The starting design is a nanobody modelled against a bacterial protein containing the N-terminal domain of the ATP synthase F1 delta/epsilon subunit. All structures and outcomes here are computed predictions of the interface, not measurements.

Target: MINCIITSFKKTIVYKNVQNIILPAFSGQMQILPGHAESFILLRKGNIFLRQLNKEDEIIQNINGECHIKNDVVTIIL

Starting nanobody: QVQLVESGGGSVQAGGSLRLSCAASGYTSSIAVMAWFRQAPGKGDERVAVIITITDFTNYADSVKGRFTISQDNAKNTVYLQMNSLKPEDTALYYCASALYRDGKESEYNWGQGTQVTVSS

A model of the two together, with the target as the first chain:
Amino acid sequence: MINCIITSFKKTIVYKNVQNIILPAFSGQMQILPGHAESFILLRKGNIFLRQLNKEDEIIQNINGECHIKNDVVTIIL
Amino acid sequence: QVQLVESGGGSVQAGGSLRLSCAASGYTSSIAVMAWFRQAPGKGDERVAVIITITDFTNYADSVKGRFTISQDNAKNTVYLQMNSLKPEDTALYYCASALYRDGKESEYNWGQGTQVTVSS
């Protein structure tokens, strides 16, 4: 499972128990699954999709930022 | 109640360095994010640096990249801002901020009182 931290200008939200994340990387959409190697990803404007266990999917719109992946923690700094 | 106490501000000539500290206390859950903001006269707030405390991932405003470094001391629940090659444009009130690690809830930042940095030509 993945934990995701999204930090906007003055707010932070955490999503625990995320099954997968789809990111709007400059190279195109990319999917992040548990076990993904450490990575630094630049995001273009687009949607982030989070699938959580036993919850409705989350869609986060109009994101433009930087993403870091390490040890099943996905951090997005806007 | 989370409390953040900044220190290390002061006056310095352009080209000089300062190191700010922010000590956190009174938290009831893990801290997810620590950040430094600044407000210059006549300008809105700028987030100058942020650190994700569990991974040490950092990010900087373009205006300070290569000059400022955010770091943390996990044992002391303290974050630092090392400011090198200071410019008069860096003159501002610098605030520390934190957000808690809480599932499914949007956490607004807890704010310190701020510490003044003045850079003269």
């Amino acid at each position: 499972m993945i934990n995701c931290i999204i930090t906007s200008f003055k707010k932070t939200i955490v999503y625990k128990n995320v099954q997968n994340i789809i990111l709007p990387a400059f190279s195109g959409q990319m999917q992040i699954l548990p076990g993904h190697a450490e990575s630094f990803i630049l995001l273009r404007k687009g949607n982030i999709f989070l699938r959580q266990l036993n919850k409705e999917d989350e869609i986060i719109q109009n994101i433009n930022g930087e993403c870091h992946i390490k040890n099943d923690v996905v951090t997005i700094i806007l | 109640q989370v409390q953040l106490v900044e220190s290390g501000g002061g006056s310095v000539q352009a080209g000089g360095s300062l190191r700010l500290s922010c000590a956190a206390s009174g938290y009831t859950s893990s801290i997810a994010v620590m950040a430094w903001f600044r407000q210059a006269p006549g300008k809105g707030d700028e987030r100058v640096a942020v650190i994700i405390t569990i991974t040490d991932f950092t990010n900087y405003a373009d205006s300070v990249k290569g000059r400022f470094t955010i770091s943390q001391d996990n044992a002391k629940n303290t974050v630092y801002l090392q400011m090198n090659s200071l410019k008069p444009e860096d003159t501002a009130l610098y605030y520390c901020a934190s957000a808690l690690y809480r599932d499914g809830k949007e956490s607004e930042y807890n704010w310190g009182q701020g510490t003044q940095v003045t850079v003269s030509s």

Numbering is sequential along each chain, not by an antibody scheme. The nanobody's CDR3 runs alongside target residues Lys11 to Lys16, with Gly104 and Ser107 bonding backbone to backbone with target Val14 and Thr12. CDR2 covers a neighbouring surface formed by target Ile5, Phe40, His68, Val73, Thr75 and Ile77. Framework residues Phe37, Asp45, Arg47 and Trp111 gather around the target loop bearing Phe9 and Lys10. Every swap is in the nanobody.

## Candidate 1

The swaps are valine 33 to tyrosine, threonine 55 to lysine and aspartate 103 to tryptophan. Val33 rests on target Thr7 and Thr12, Thr55 on target Val73, and Asp103 hydrogen-bonds to the target's Lys16 backbone. Predicted affinity falls sharply. No reliable binding pose emerges, so crowding by the larger side chains is only a guess.

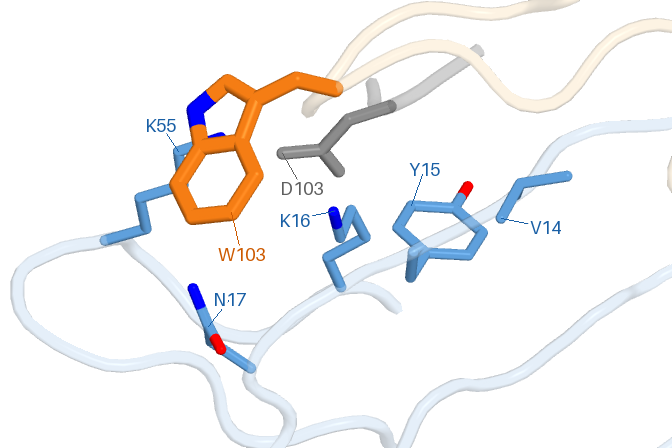
Aspartate 103 to tryptophan near target Val14, Lys16 and Lys55, with the old side chain gray, the new one orange and target residues blue. Only one of the repeated predictions is pictured each time, with dashes for its possible hydrogen bonds; some don't hold up in repeat predictions, and the text doesn't count them.

## Candidate 2

This candidate changes threonine 53 to isoleucine and alanine 99 to glutamine. Thr53 has no lasting target contact, while Ala99 lies against target Thr12. It is predicted to bind more weakly than the starting design. Ile53 stays off the target, and Gln99 reaches target Lys11 and hydrogen-bonds to Thr12. However, Arg47 loses its bond to target Leu78 and Val50 leaves target Ile77, suggesting that the long glutamine shifts the fit.

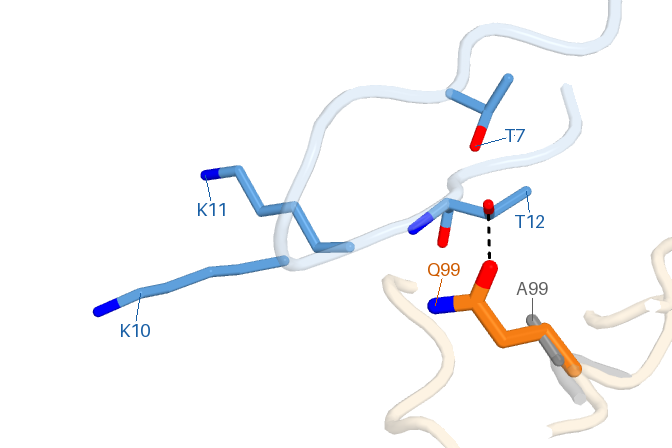
Alanine 99 to glutamine, with target Thr7, Lys10, Lys11 and Thr12.

## Candidate 3

Here the swaps are valine 50 to leucine, isoleucine 52 to leucine and glutamate 106 to tyrosine. Val50 and Ile52 touch target Ile77, Ile52 also meets Thr75, and Glu106 forms a salt bridge with target Lys11. Predicted affinity decreases greatly. The complex cannot be modelled with confidence, though tyrosine would necessarily forfeit the charge pair.

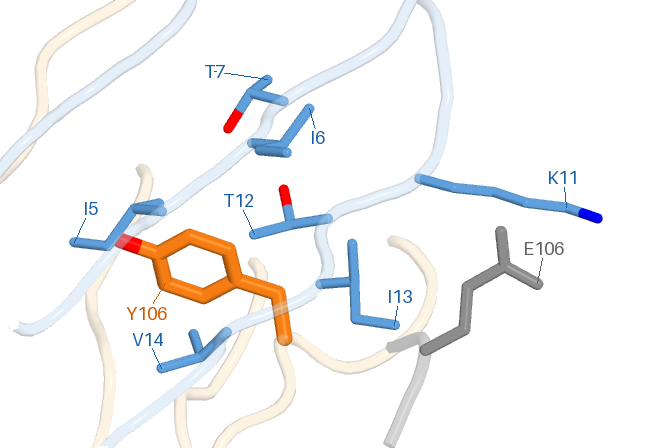
Glutamate 106 to tyrosine, laid onto the earlier design's pose near target Lys11 and Ile13.

## Candidate 4

Isoleucine 52 to arginine comes with arginine 102 to proline and lysine 105 to tyrosine. Ile52 sits on target Thr75 and Ile77, while the other two only graze the strand carrying target Val14. The candidate is predicted to bind far more weakly. Without a dependable pose the cause is uncertain: arginine may bring charge onto a largely nonpolar patch, or proline may distort CDR3.

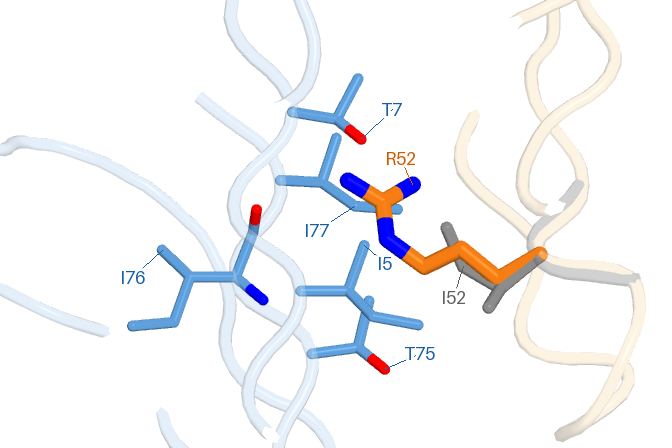
Isoleucine 52 to arginine, laid onto the earlier design's pose near target Ile5, Thr75 and Ile77.

## Candidate 5

The swaps are phenylalanine 57 to tyrosine and tyrosine 101 to aspartate. Phe57 lies on target Phe40, His68, Thr75 and Ile77. Tyr101 hydrogen-bonds to target Asn3 and touches Ile5, Val14 and Lys16. Predicted affinity rises, making this the best design so far. Tyr57 keeps most of the ring's packing and adds a hydrogen bond to target Glu66, while Asp101 forms a salt bridge with target Lys16. Either polar pairing could explain the gain.

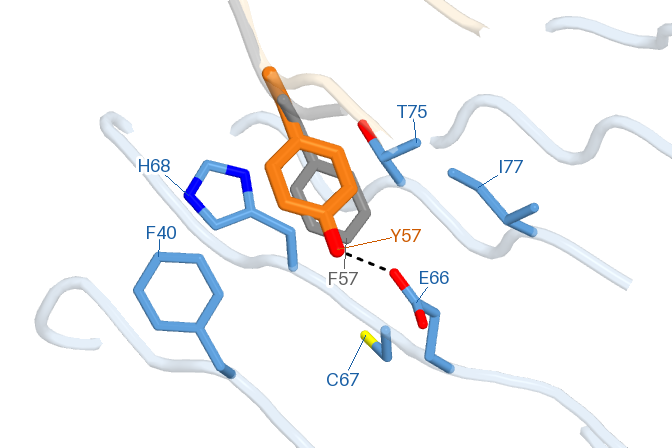
Phenylalanine 57 to tyrosine, with target Phe40, Glu66, His68 and Ile77.

## Candidate 6

Serine 107 to asparagine is paired with glutamate 108 to threonine. Ser107 bonds through its backbone to target Thr12, and Glu108 at this stage only brushes target Lys10 and Lys11. Predicted affinity is essentially unchanged, and the swaps are not kept. Asn107 retains the main-chain bond and Thr108 hardly meets the target, so neither side chain seems to matter much here.

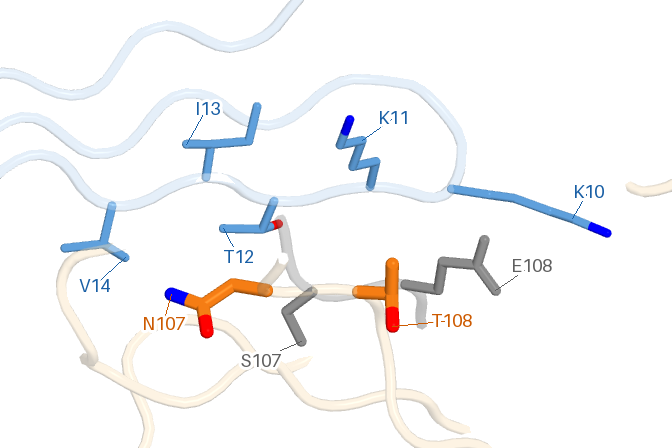
Serine 107 to asparagine and glutamate 108 to threonine, beside target Lys10 to Val14.

## Candidate 7

This candidate carries serine 30 to aspartate, threonine 53 to isoleucine and lysine 105 to glutamate. Ser30 and Thr53 have no persistent target contact, and Lys105 skims target Thr12 and Ile13. It is predicted to bind more tightly, and all three swaps carry forward. The contacts are unchanged and do not explain this. Added negative charge may suit a target face rich in lysine.

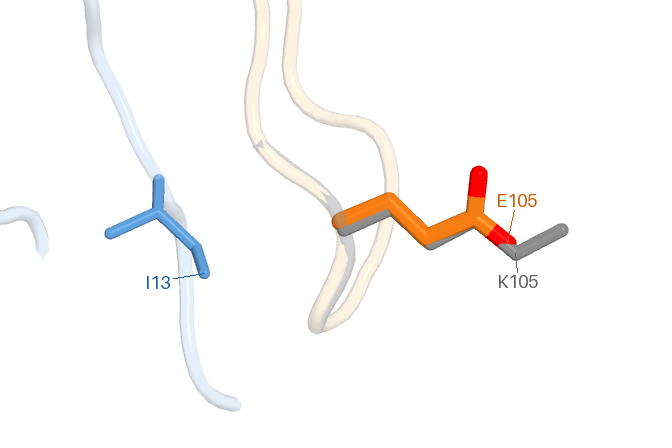
Lysine 105 to glutamate, with target Ile13.

## Candidate 8

The swaps are valine 50 to phenylalanine and aspartate 103 to glutamate. Val50 now scarcely reaches target Ile77, and Asp103 leans on target Lys16. Predicted affinity falls relative to candidate 7. Glu103 keeps its contact and Phe50 spans target Thr7 and Ile77, but Arg47 loses its bond to target Leu78 and Asn59 leaves target Ile77. The ring may gain its contacts at its neighbours' expense.

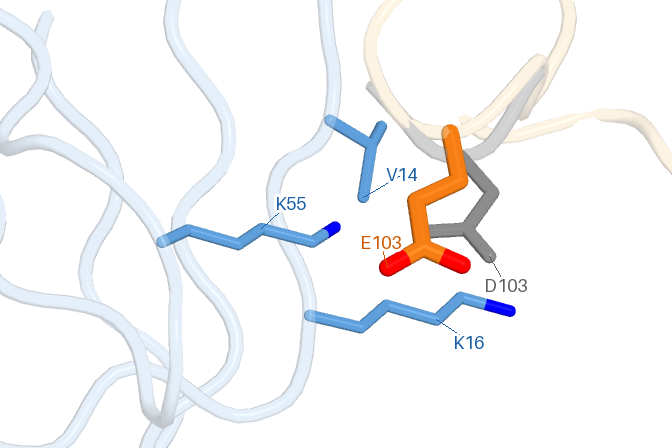
Aspartate 103 to glutamate, with target Val14, Lys16 and Lys55.

## Candidate 9

Alanine 32 to valine is combined with valine 50 to phenylalanine. The old residues make only glancing contact, with target Val14 and Ile77 respectively. Predicted affinity holds about level, so candidate 7 stands. Val32 settles against target Ile5 and Val14, and Phe50 again meets target Thr7 and Ile77 while Arg47 loses its bond to target Leu78. Gains and losses may cancel.

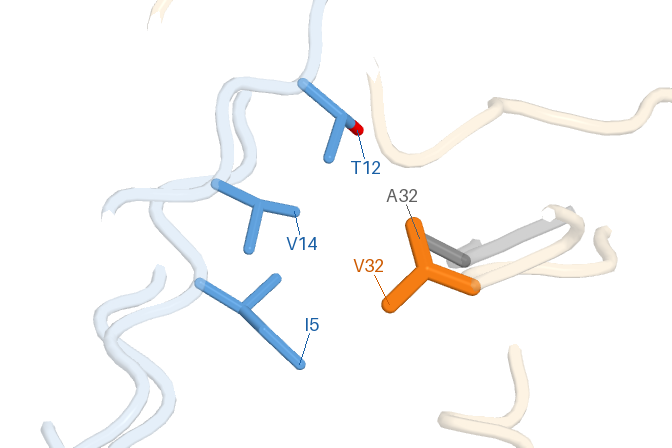
Alanine 32 to valine, with target Ile5, Thr12 and Val14.

## Candidate 10

The swaps are asparagine 59 to isoleucine, aspartate 101 to phenylalanine and serine 107 to aspartate. Asn59 hydrogen-bonds to target Glu66, Asp101 pairs with target Lys16, and Ser107 bonds to the target's Thr12 backbone. Predicted affinity decreases steeply. Asp107 keeps the backbone bond, Ile59 touches target Ile77, and Phe101 spreads across target Asn3, Ile5, Val14 and Lys16. This packing apparently cannot replace the lost hydrogen bond and salt bridge.

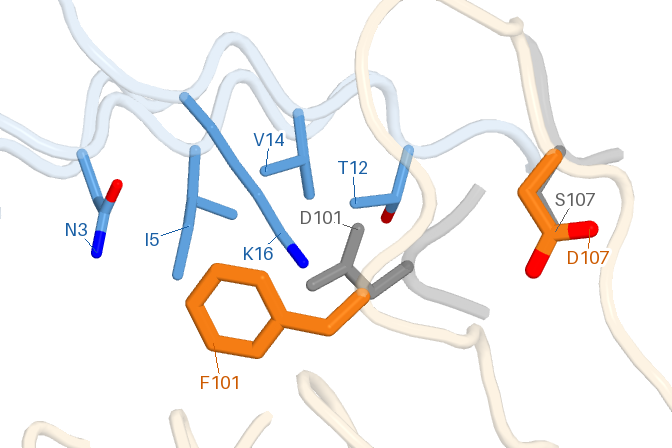
Aspartate 101 to phenylalanine and serine 107 to aspartate, with target Asn3, Ile5, Thr12, Val14 and Lys16.

## Candidate 11

This candidate combines alanine 32 to valine, alanine 99 to threonine and tyrosine 109 to methionine. Ala32 grazes target Val14 and Ala99 touches target Thr12. Tyr109 hydrogen-bonds to target Thr7, lies along Phe9 to Lys11 and bonds to the Lys10 backbone. Predicted affinity increases, and this becomes the best design so far.

Val32 meets target Ile5 and Val14, and Thr99 hydrogen-bonds to target Thr12 with a shorter side chain than the glutamine of candidate 2. Met109 keeps the backbone bond, while Phe37 and Asp45 regain contact with target Lys10, Asp45 through a salt bridge. A closer fit at several sites is plausible, but no swap is isolated.

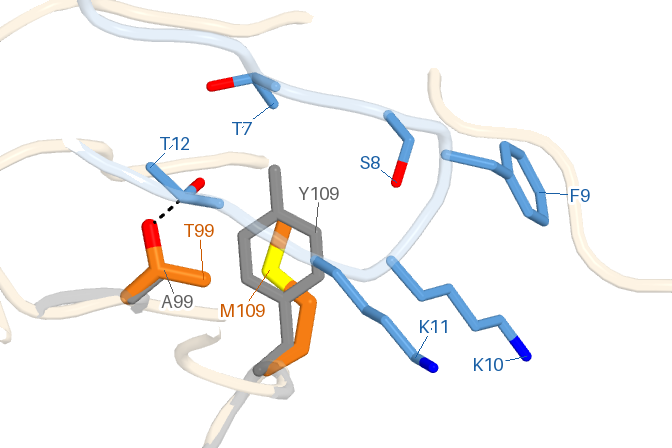
Tyrosine 109 to methionine and alanine 99 to threonine, beside target Thr7 to Thr12.

## Candidate 12

The swaps are aspartate 101 to glycine, serine 107 to arginine and glutamate 108 to leucine. The old residues engage target Lys16 and Val14, the Thr12 backbone, and Lys11, respectively. The candidate is predicted to bind more weakly than candidate 11. Arg107 and Leu108 preserve their contacts, but Gly101 cannot form the salt bridge. That loss, with a more positive CDR3, probably outweighs a new salt bridge between Asp103 and target Lys55.

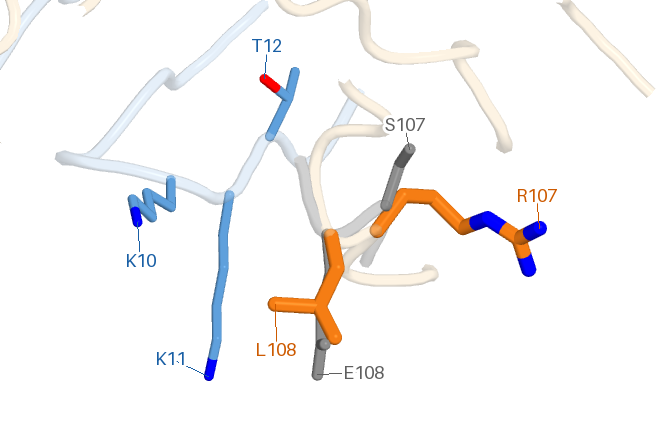
Serine 107 to arginine and glutamate 108 to leucine, with target Lys10, Lys11 and Thr12.

## Candidate 13

Tyrosine 57 to leucine accompanies threonine 99 to alanine and glutamate 106 to lysine. Tyr57 and Thr99 hydrogen-bond to target Glu66 and Thr12, and Glu106 pairs with target Lys11. Predicted affinity falls. All three positions still touch the target, but those polar interactions are gone, which likely accounts for the decline. Lys106 may also repel target Lys11.

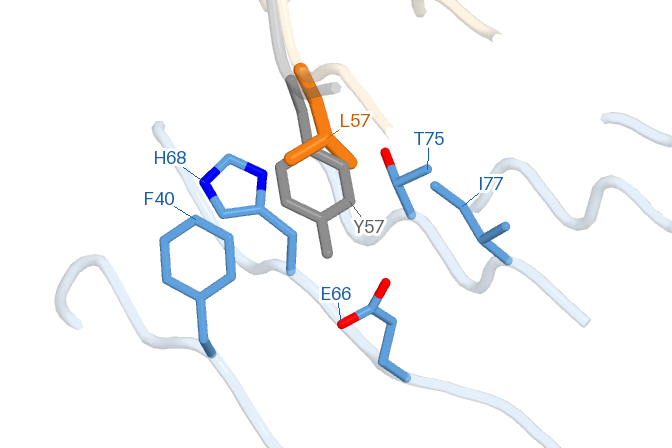
Tyrosine 57 to leucine, with target Phe40, Glu66, His68, Thr75 and Ile77.

## Candidate 14

The swaps are tyrosine 57 to phenylalanine, glutamate 108 to proline and methionine 109 to tyrosine. Tyr57 bonds to target Glu66, Glu108 touches target Lys11, and Met109 holds target Lys10. Predicted affinity stays about the same, and candidate 11 is retained. Phe57 trades the hydrogen bond for contact with target Thr75, and Pro108 makes little contact. Tyr109 reaches target Phe9 as Phe37 and Asp45 release target Lys10. Either aromatic ring thus seems workable at 57, and methionine appears dispensable at 109.

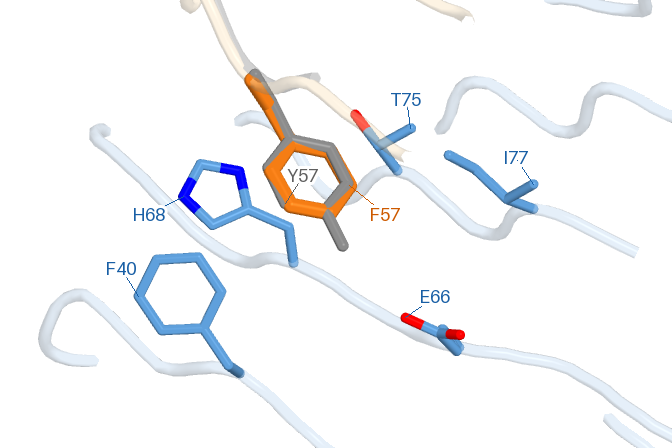
Tyrosine 57 to phenylalanine, with target Phe40, Glu66, His68, Thr75 and Ile77.

## Candidate 15

Here the swaps are valine 33 to isoleucine, isoleucine 52 to valine and serine 107 to arginine. Val33 touches target Thr12, Ile52 touches target Thr75, and Ser107 bonds to the target's Thr12 backbone. Predicted affinity decreases. Val52 and Arg107 keep their contacts, but Ile33 meets target Ile5 instead, and both Val32 and Asp101 come away from target Val14. The extra bulk at 33 may disturb this cluster, though arginine's charge could contribute.

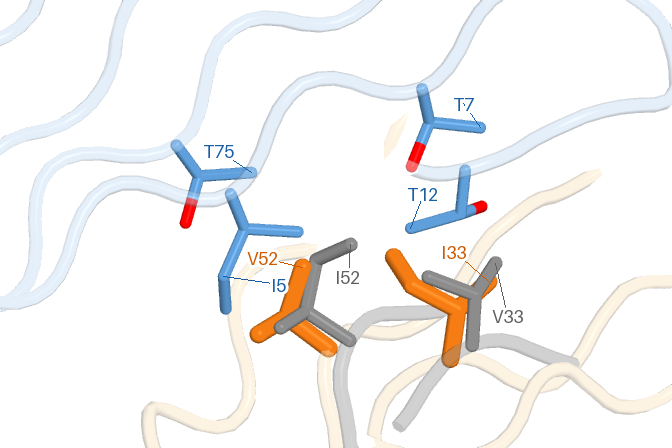
Valine 33 to isoleucine and isoleucine 52 to valine, with target Ile5, Thr7, Thr12 and Thr75.

## Candidate 16

This candidate has aspartate 101 to serine, glycine 104 to leucine and serine 107 to asparagine. Asp101 pairs with target Lys16, while Gly104 and Ser107 bond to the target backbone at Val14 and Thr12. It is predicted to bind much more weakly. Asn107 keeps its bond, but the salt bridge disappears, as do the backbone bonds at 104 and 109. Glycine may permit a loop shape that leucine cannot readily adopt.

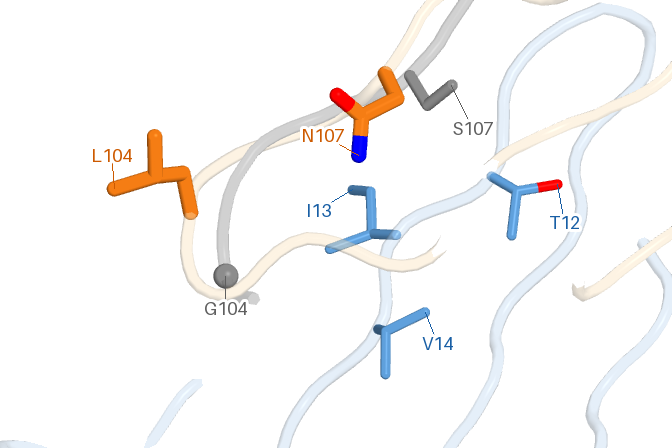
Serine 107 to asparagine and glycine 104 to leucine, with target Thr12, Ile13 and Val14.

## Candidate 17

The swaps are valine 32 to glycine and isoleucine 52 to leucine. Val32 lies against target Ile5 and Val14, and Ile52 against target Thr75. Predicted affinity falls a long way. Gly32 loses touch with the target, Leu52 extends to target Ile5, and Met109 loses its backbone bond to target Lys10. A gap at 32 or altered branching at 52 could unsettle the fit.

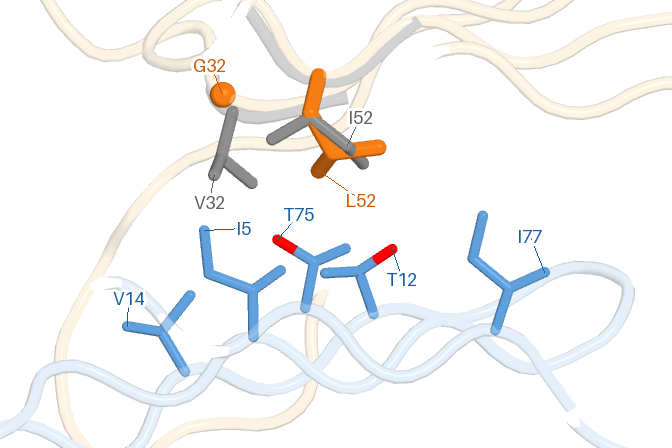
Isoleucine 52 to leucine and valine 32 to glycine, with target Ile5, Thr12, Val14, Thr75 and Ile77.

## Candidate 18

Threonine 55 to serine joins glycine 104 to proline and serine 107 to glycine. Thr55 touches target Val73, and the other two bond to the target backbone at Val14 and Thr12. Predicted affinity decreases markedly. Gly107 keeps its bond, but Ser55 leaves target Val73, Pro104 has no stable contact, and Glu106 loses target Lys11 and Ile13. Proline lacks a backbone NH and restricts the chain, so it probably disrupts the strand pairing.

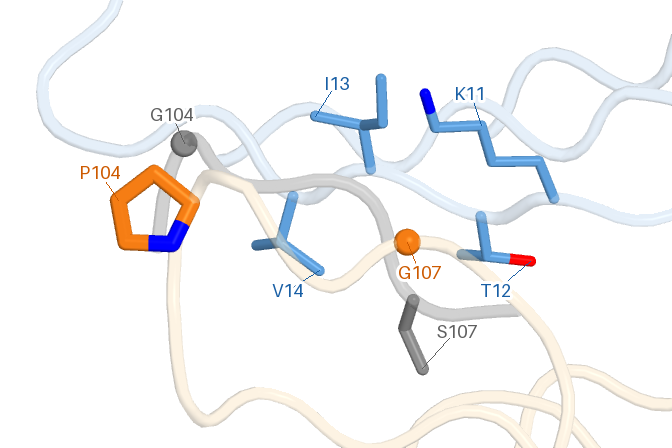
Serine 107 to glycine and glycine 104 to proline, beside target Lys11 to Val14.

## The final design and what the target favors

Candidate 11 is the best overall, with a confidently modelled interface and a predicted affinity far above that of the start. It carries Asp30, Val32, Ile53, Tyr57, Thr99, Asp101, Glu105 and Met109.

Final nanobody: QVQLVESGGGSVQAGGSLRLSCAASGYTSDIVVMAWFRQAPGKGDERVAVIIIITDYTNYADSVKGRFTISQDNAKNTVYLQMNSLKPEDTALYYCASTLDRDGEESEMNWGQGTQVTVSS

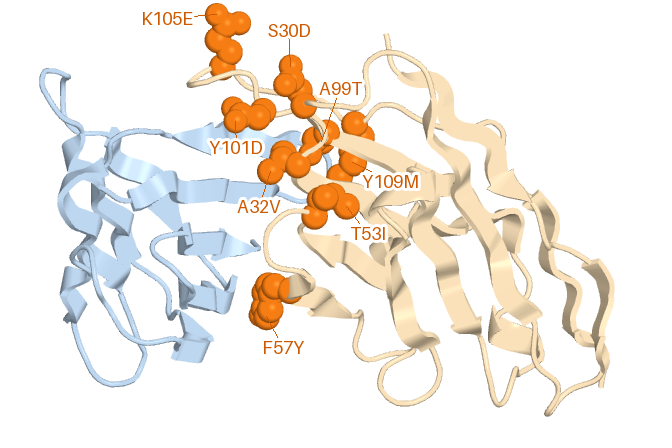
The final complex, with the target pale blue, the nanobody pale orange and side chains that differ from the start as orange spheres.

The predictions favor a CDR3 that pairs its backbone with target Lys10, Thr12 and Val14. Glycine appears important at nanobody position 104, whereas the bond at 107 survives every side chain tried. Acidic residues at nanobody positions 45, 106 and 101 complement target Lys10, Lys11 and Lys16, and framework Phe37, Arg47 and Trp111 hold the target's Phe9–Lys10 loop.

Elsewhere the models favor modest, branched side chains on the nanobody: Val32 against target Ile5 and Val14, Val33 and Thr99 against Thr12, Ile52 against Thr75, and Thr55 against Val73. An aromatic residue at 57 suits target Phe40, His68 and Ile77, with Asn59 bonding to target Glu66.

Since swaps always come in groups, these preferences are inferences. The predictions argue against removing the acids at 101 or 106, adding positive charge to CDR3, replacing Gly104 or Ile52, and adding bulk at 33 or 50, even when it creates new contacts.